Designing a nanobody against a Mesonia acyl-CoA thioesterase

A single phenylalanine stands among the strand and loop residues that make up this site on an acyl-CoA thioesterase from an unclassified Mesonia.

Target, possibly one domain of the enzyme: MRRSKHVALTPLQSECKIRVRFKDCDPLQIVWHGNYLVYFEDGREAFNKKYGLDYSAIYEQEGFSLPIVQSFCEHQYSLKYGDTATVKVFLCENQAAKIHFKYEIYNQHEQLCCVGETIQVFVYKRNVDKQNELSLVIPEFYRSWQKKYQLC

Starting nanobody: QVQLQESGGGLVQAGGSLRLSCAASRSDFGFFFSNWYRQPPGMQRELVATILITGLIAYADSVKGRFTISRDRARNTVYLQMNSLKPEDTGVYYCNAEQLEGVYEGIQNYWGQGTQVTVSS

Backbone model:
Amino acid sequence: MRRSKHVALTPLQSECKIRVRFKDCDPLQIVWHGNYLVYFEDGREAFNKKYGLDYSAIYEQEGFSLPIVQSFCEHQYSLKYGDTATVKVFLCENQAAKIHFKYEIYNQHEQLCCVGETIQVFVYKRNVDKQNELSLVIPEFYRSWQKKYQLC
Amino acid sequence: QVQLQESGGGLVQAGGSLRLSCAASRSDFGFFFSNWYRQPPGMQRELVATILITGLIAYADSVKGRFTISRDRARNTVYLQMNSLKPEDTGVYYCNAEQLEGVYEGIQNYWGQGTQVTVSS
């Protein structure tokens, strides 16, 4: 029996719906596995809009970018051309200077098609002449955001 | 299971140098985050340095310019080169690795048992 440990989740979550397009699919009309990461991005964007975590504003106002440094994706049922997918995004508990998301993708019949996780870090972008700097601590703007949603 | 083993600690005079090593038991397992923590006497454990699998590196302000984290993938070992050591650097140094093991396992943290560093004046 596989060892089972689940990632602890915060109350923050969102979902969005996506229509699987012809361009998403291989010749067998099955979604090409790489496009699930694009669906994760769509879901993450909906999460960020819902909770006011706008990456462009953060970059312009605070000087931070939030690159993904780890992605995980497990495929459990195929999505195919014409399906309507529901992308659910969950913010995971984390006390380090990282952002941890969990993802679930369902088809229109509520079958779980894909599960995944991403880890983002905080990289301070100096002006154009200086090197980017990884933050070892949670930036103040993000700590304020966490407090707003009672995450810390 | 992954086992982490630190080595290279000891007693050194202020201004001296030490190189800590952290060897991992799995050679084909790339850790996304490799970290060094230290625990000064009577204080909480604090993060000192981190290196990501992508090569991004960060240091605590207290050690910036004096400590260097590096990785030898062939030996599956992470190093902490500590130069210009101060009595304030005294403590137990722990290596730590973070890895996403899979959907059901999530992020796992692996810790070494620690190595003592003592810096005399």

Structures and outcomes alike are computed, with binding judged by a predicted interface score rather than by experiment. Numbering runs sequentially along each chain, not by an antibody scheme. Each round alters the nanobody and is compared with the reference, the best design so far.

Problem. How does A58T, in CDR2, compare with the start?

Solution. It is inferior by the score and is dropped. Threonine adds a branch and a hydroxyl, but neither design has a reliable pose, so contacts offer no explanation.

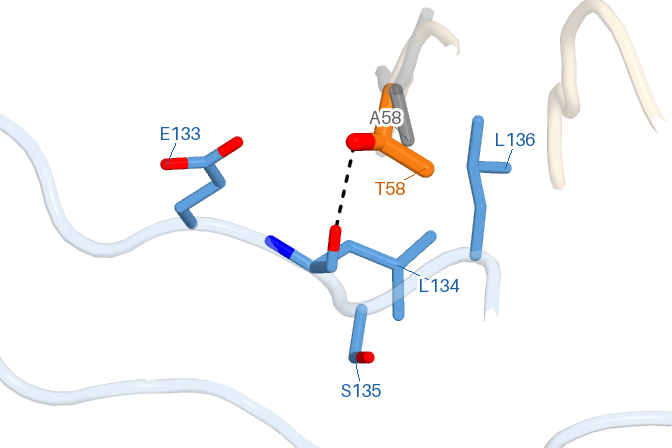
A58T near target L134 and L136, with the old side chain gray, the new one orange and target residues blue. Dashes in these pictures mark polar contacts in a single prediction; the text follows the consensus of the predictions, so the two can differ.

Problem. What comes of L56F/Y59I, both in CDR2?

Solution. The score rates the pair inferior. One position gains an aromatic ring and the other loses one, and the binder's placement remains uncertain.

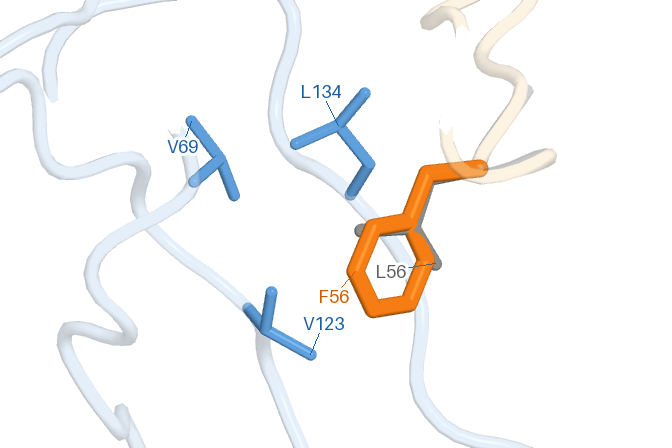
L56F with target V69, V123 and L134.

Problem. How does F32L/L52F/Y104H, one substitution in each CDR, fare?

Solution. This variant is inferior by the score, so the start remains the reference. Again there is no dependable pose to interpret.

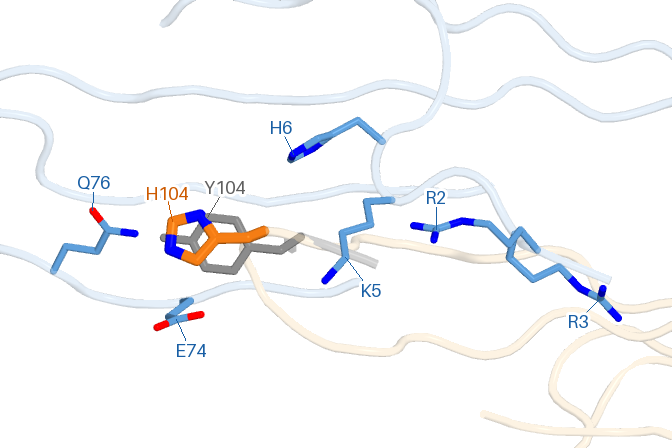
Y104H with target K5, H6, E74 and Q76.

Problem. What does F32V/Y59F/G102S, in CDR1, CDR2 and CDR3 respectively, do?

Solution. It is far superior by the score and becomes the reference. A defined pose appears: the smaller V32 rests against target Q70, F59 grazes target L136, and S102 brushes target F72 and E117. Less bulk at 32 or a less flexible CDR3 may help the loops settle, but no single substitution can take the credit.

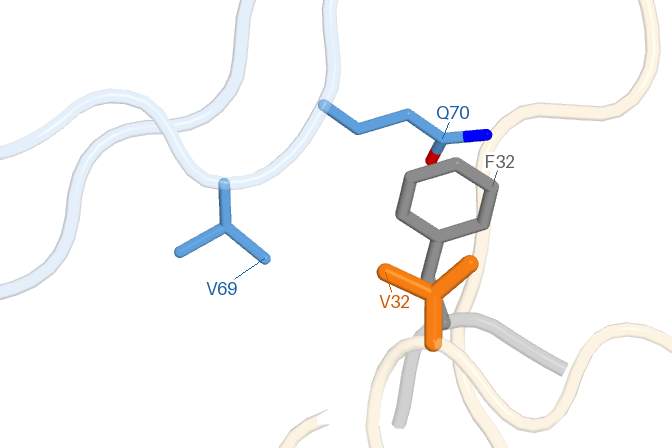
F32V with target V69 and Q70.

Problem. What is the effect of I107S in CDR3?

Solution. The score finds it far inferior. In the reference, I107 lies against target H100 and I119; with serine, the pose becomes unreliable. A small polar group probably cannot cover that patch.

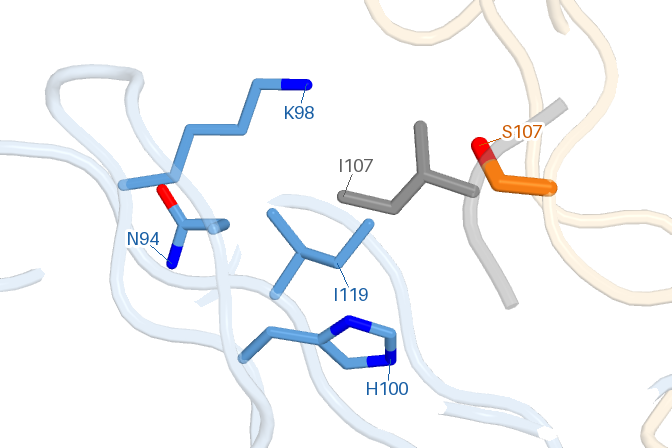
I107S with target H100 and I119.

Problem. How does L100T, also in CDR3, compare?

Solution. It is far inferior by the score, and no clear pose survives. Binder L100 nestles among target Q70, F72, E117 and I119 while its backbone hydrogen-bonds to Q70. The shorter, more polar threonine likely leaves this space underfilled.

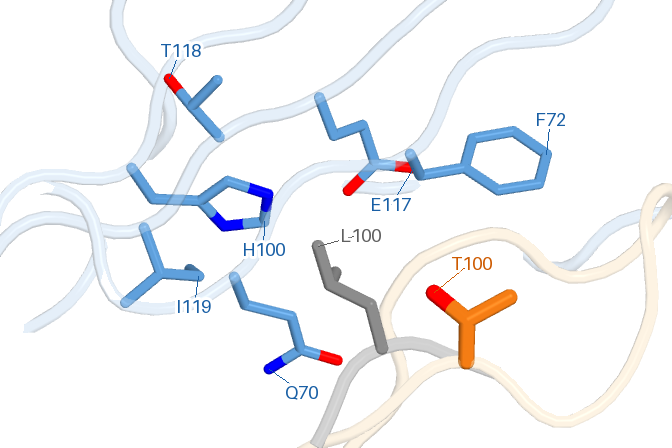
L100T with target Q70, F72, E117 and I119.

Problem. What follows from F59L in CDR2 with V103I/G106I in CDR3?

Solution. By the score, the result is far inferior. Position 59 still grazes target L136, but I103 keeps none of valine's contacts with target F72, C73, E74 and V115. Position 106 trades light contact with target H100 and E117 for S4, K5 and H6, still brushing V7. Binder L52 also leaves target V69, and I107 leaves target I119, suggesting that added bulk displaces the loops.

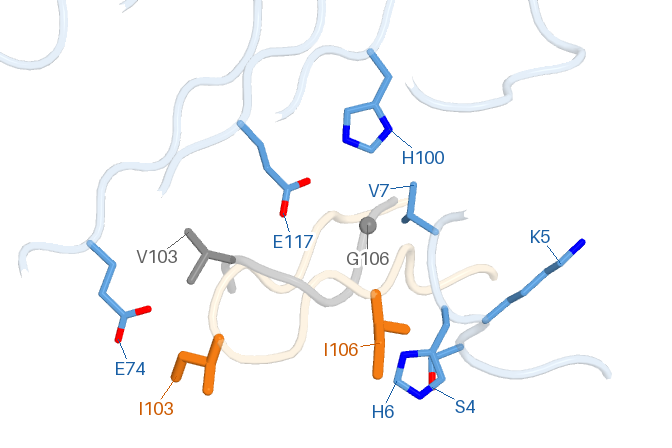
V103I and G106I with target S4, H6, E74 and E117.

Problem. How does F59Y/Q99N, in CDR2 and CDR3, fare?

Solution. The pair is far inferior by the score. F59 only skims target L136, and Q99 target Q70, yet restoring a hydroxyl and shortening an amide leaves the pose uncertain. Such light contacts do not explain the loss.

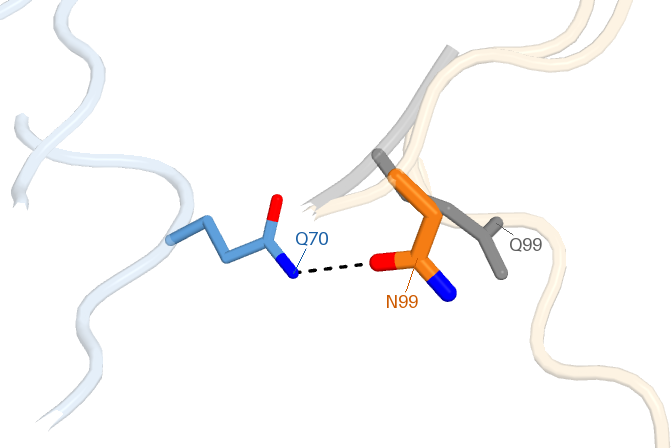
Q99N with target Q70.

Problem. What happens with L52Y in CDR2 and S102D/Y104W in CDR3?

Solution. The score marks it far inferior, with no trustworthy pose. In the reference, L52 meets target V69, V121 and L134, while Y104 lies on target V115 and hydrogen-bonds to Q76 and, through its backbone, E117. Larger rings may not fit, and aspartate in place of S102 could repel target E117.

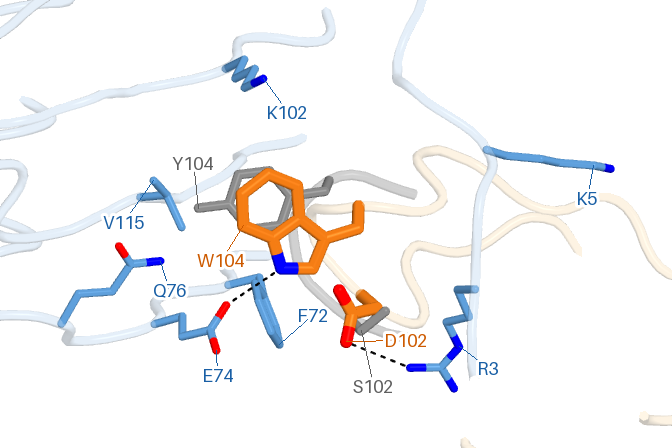
Y104W and S102D with target F72, E74, Q76 and V115.

Problem. What do two glutamates, L52E in CDR2 and G106E in CDR3, bring?

Solution. They give a far inferior score and an unsettled pose. One charge replaces a leucine among hydrophobic target residues, and the other replaces a glycine beside acidic target E117. Either could be costly.

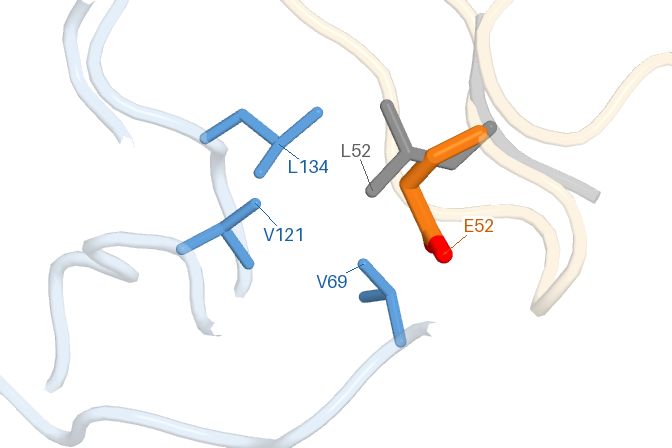
L52E with target V69, V121 and L134.

Problem. How does L56F in CDR2 with L100E/Y104R in CDR3 compare?

Solution. It is far inferior by the score, and the placement becomes doubtful. L56 loses its contact with target L134, as Y104 does with V115. A carboxylate at 100, beside target E117 and I119, is a plausible culprit, though not tested alone.

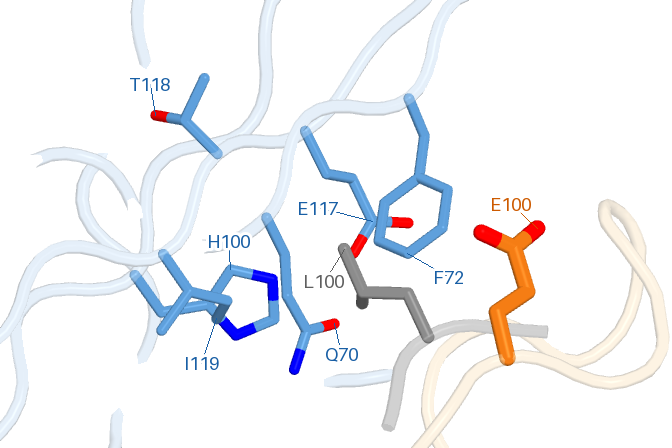
L100E with target F72, E117 and I119.

Problem. What comes of L52G/F59M in CDR2?

Solution. The score ranks it far inferior, without a convincing pose. Glycine removes the side chain that spans target V69, V121 and L134, probably leaving a gap. Methionine, replacing the ring near target L136, may also contribute.

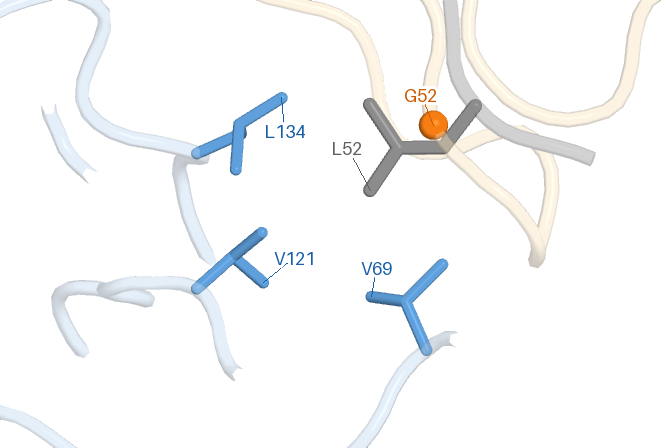
L52G, laid onto the earlier design's pose, with target V69, V121 and L134.

Problem. How does F33W in CDR1 with S102R/I107L in CDR3 fare?

Solution. This too is far inferior by the score, and no firm pose emerges. In the reference, F33 fits among target V69, K98, I119 and V121, where tryptophan may be too large. Arginine adds bulk near target F72, and leucine alters the shape presented to target I119, so the cause stays open.

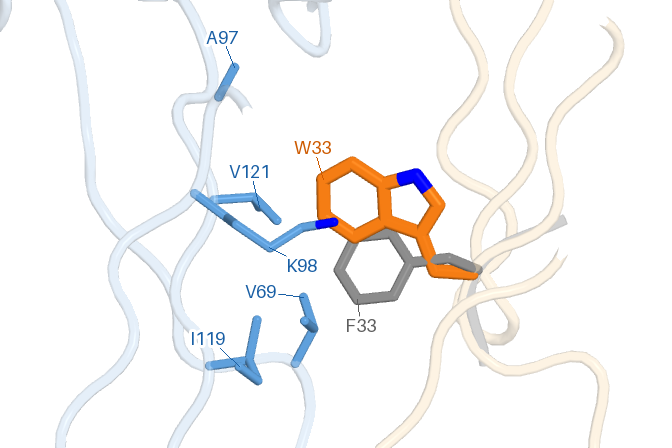
F33W with target V69, K98, I119 and V121.

Problem. What does A58G, in CDR2, do?

Solution. It is superior by the score and becomes the reference. Alanine presses on target L134 and L136, whereas glycine only brushes them. Neighbouring I57 gains a backbone-to-backbone hydrogen bond with target L134, and Y104 gains contact with target H6. Removing the methyl seemingly lets the two backbones approach.

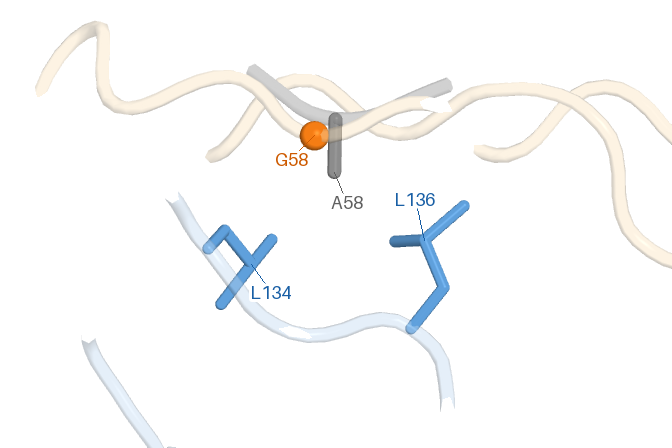
A58G with target L134 and L136.

Problem. What is the effect of I57W/V103R, in CDR2 and CDR3?

Solution. The score rates it superior, and it is the new reference. W57 keeps the backbone bond to target L134, spreads over target Q131, N132 and E133, and hydrogen-bonds to E133 through both backbone and side chain. Position 103 leaves target F72, E74 and V115 to form backbone bonds with S4.

Elsewhere, L56 gains contact with target E133, the F59 backbone bonds to target N132, and framework K64 switches its salt bridge from target E133 to D129. Y104 gives up target H6 and V7. Both loops rearrange, so the credit cannot be divided.

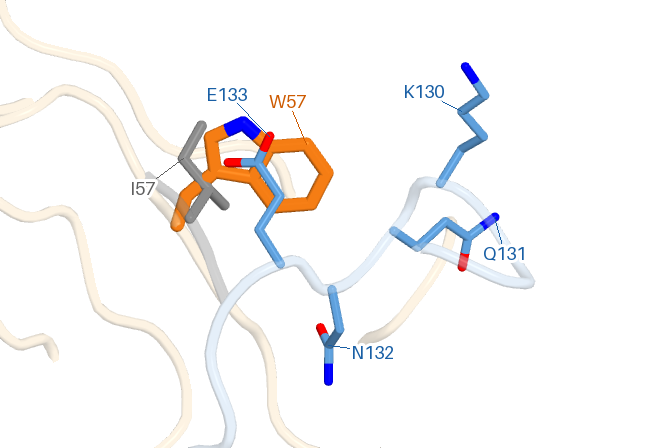
I57W with target Q131, N132 and E133.

Problem. How does W57T in CDR2 with S102G/I107A in CDR3 compare?

Solution. It is far inferior by the score. T57 retains only the backbone bond to target L134. G102 loses serine's backbone bond to target R3 and merely grazes F72, while A107 scarcely reaches target H100 and I119. Binder L56 shifts from target E133 to V123 and L134, and L52 leaves target V121. Three smaller side chains likely cover too little surface.

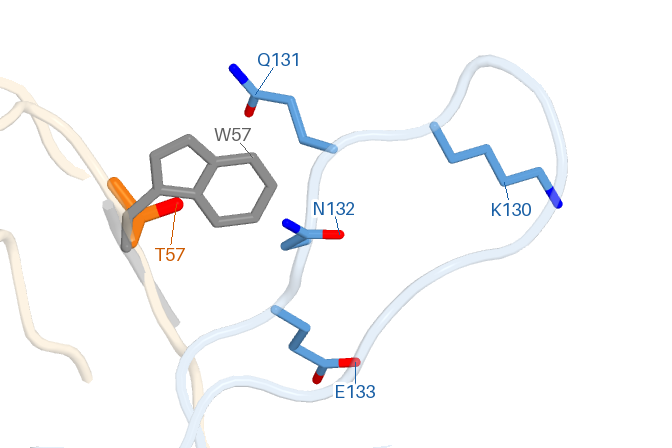
W57T with target Q131, N132 and E133.

Problem. What happens with I107V alone, in CDR3?

Solution. The score judges it far inferior. Valine still touches target I119 but no longer H100. Farther away, hydrogen bonds from W57 to target E133 and from the G65 backbone to target Q131 disappear. Isoleucine's extra carbon appears to help seat the whole binder.

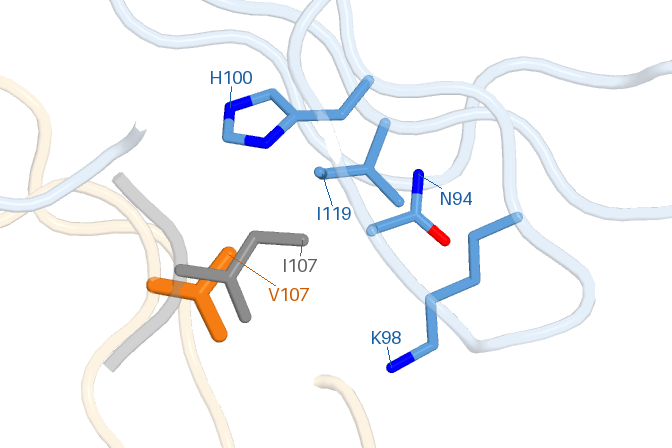
I107V with target H100 and I119.

The best design is therefore the reference carrying F32V/I57W/A58G/Y59F/G102S/V103R. It is far superior to the start by the score and has a confidently predicted interface.

Final nanobody: QVQLQESGGGLVQAGGSLRLSCAASRSDFGFVFSNWYRQPPGMQRELVATILITGLWGFADSVKGRFTISRDRARNTVYLQMNSLKPEDTGVYYCNAEQLESRYEGIQNYWGQGTQVTVSS

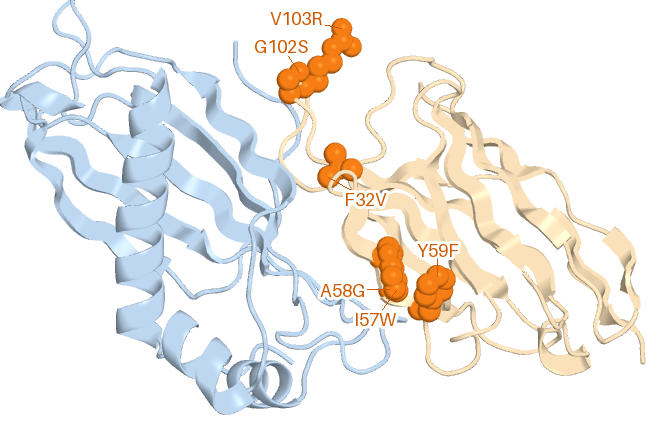
The whole final complex, with the target pale blue, the binder pale orange and side chains that differ from the start as orange spheres.

The predictions favor closely fitted hydrophobic side chains over the target's strands. Single substitutions support binder L100, against target Q70, E117 and I119, and I107, against target H100 and I119. Combined substitutions suggest, less firmly, keeping F33 and L52 over target V69 and V121. V32 by target Q70, S102 by target F72, and F59 are supported as a group.

Along the target loop around E133 and L134, the models favor backbone pairing, with glycine at binder 58 and, alongside R103, a broad tryptophan at 57. CDR3 also pairs with the backbone of target S4. Modelled salt bridges, not tested by substitution, join binder K64, E98 and E105 to target D129, K98 and K102 respectively.

The predictions discourage shorter or polar side chains at 100 and 107 and, more tentatively, charge or a change of size at 52, a larger ring at 33, and anything bigger than glycine at 106.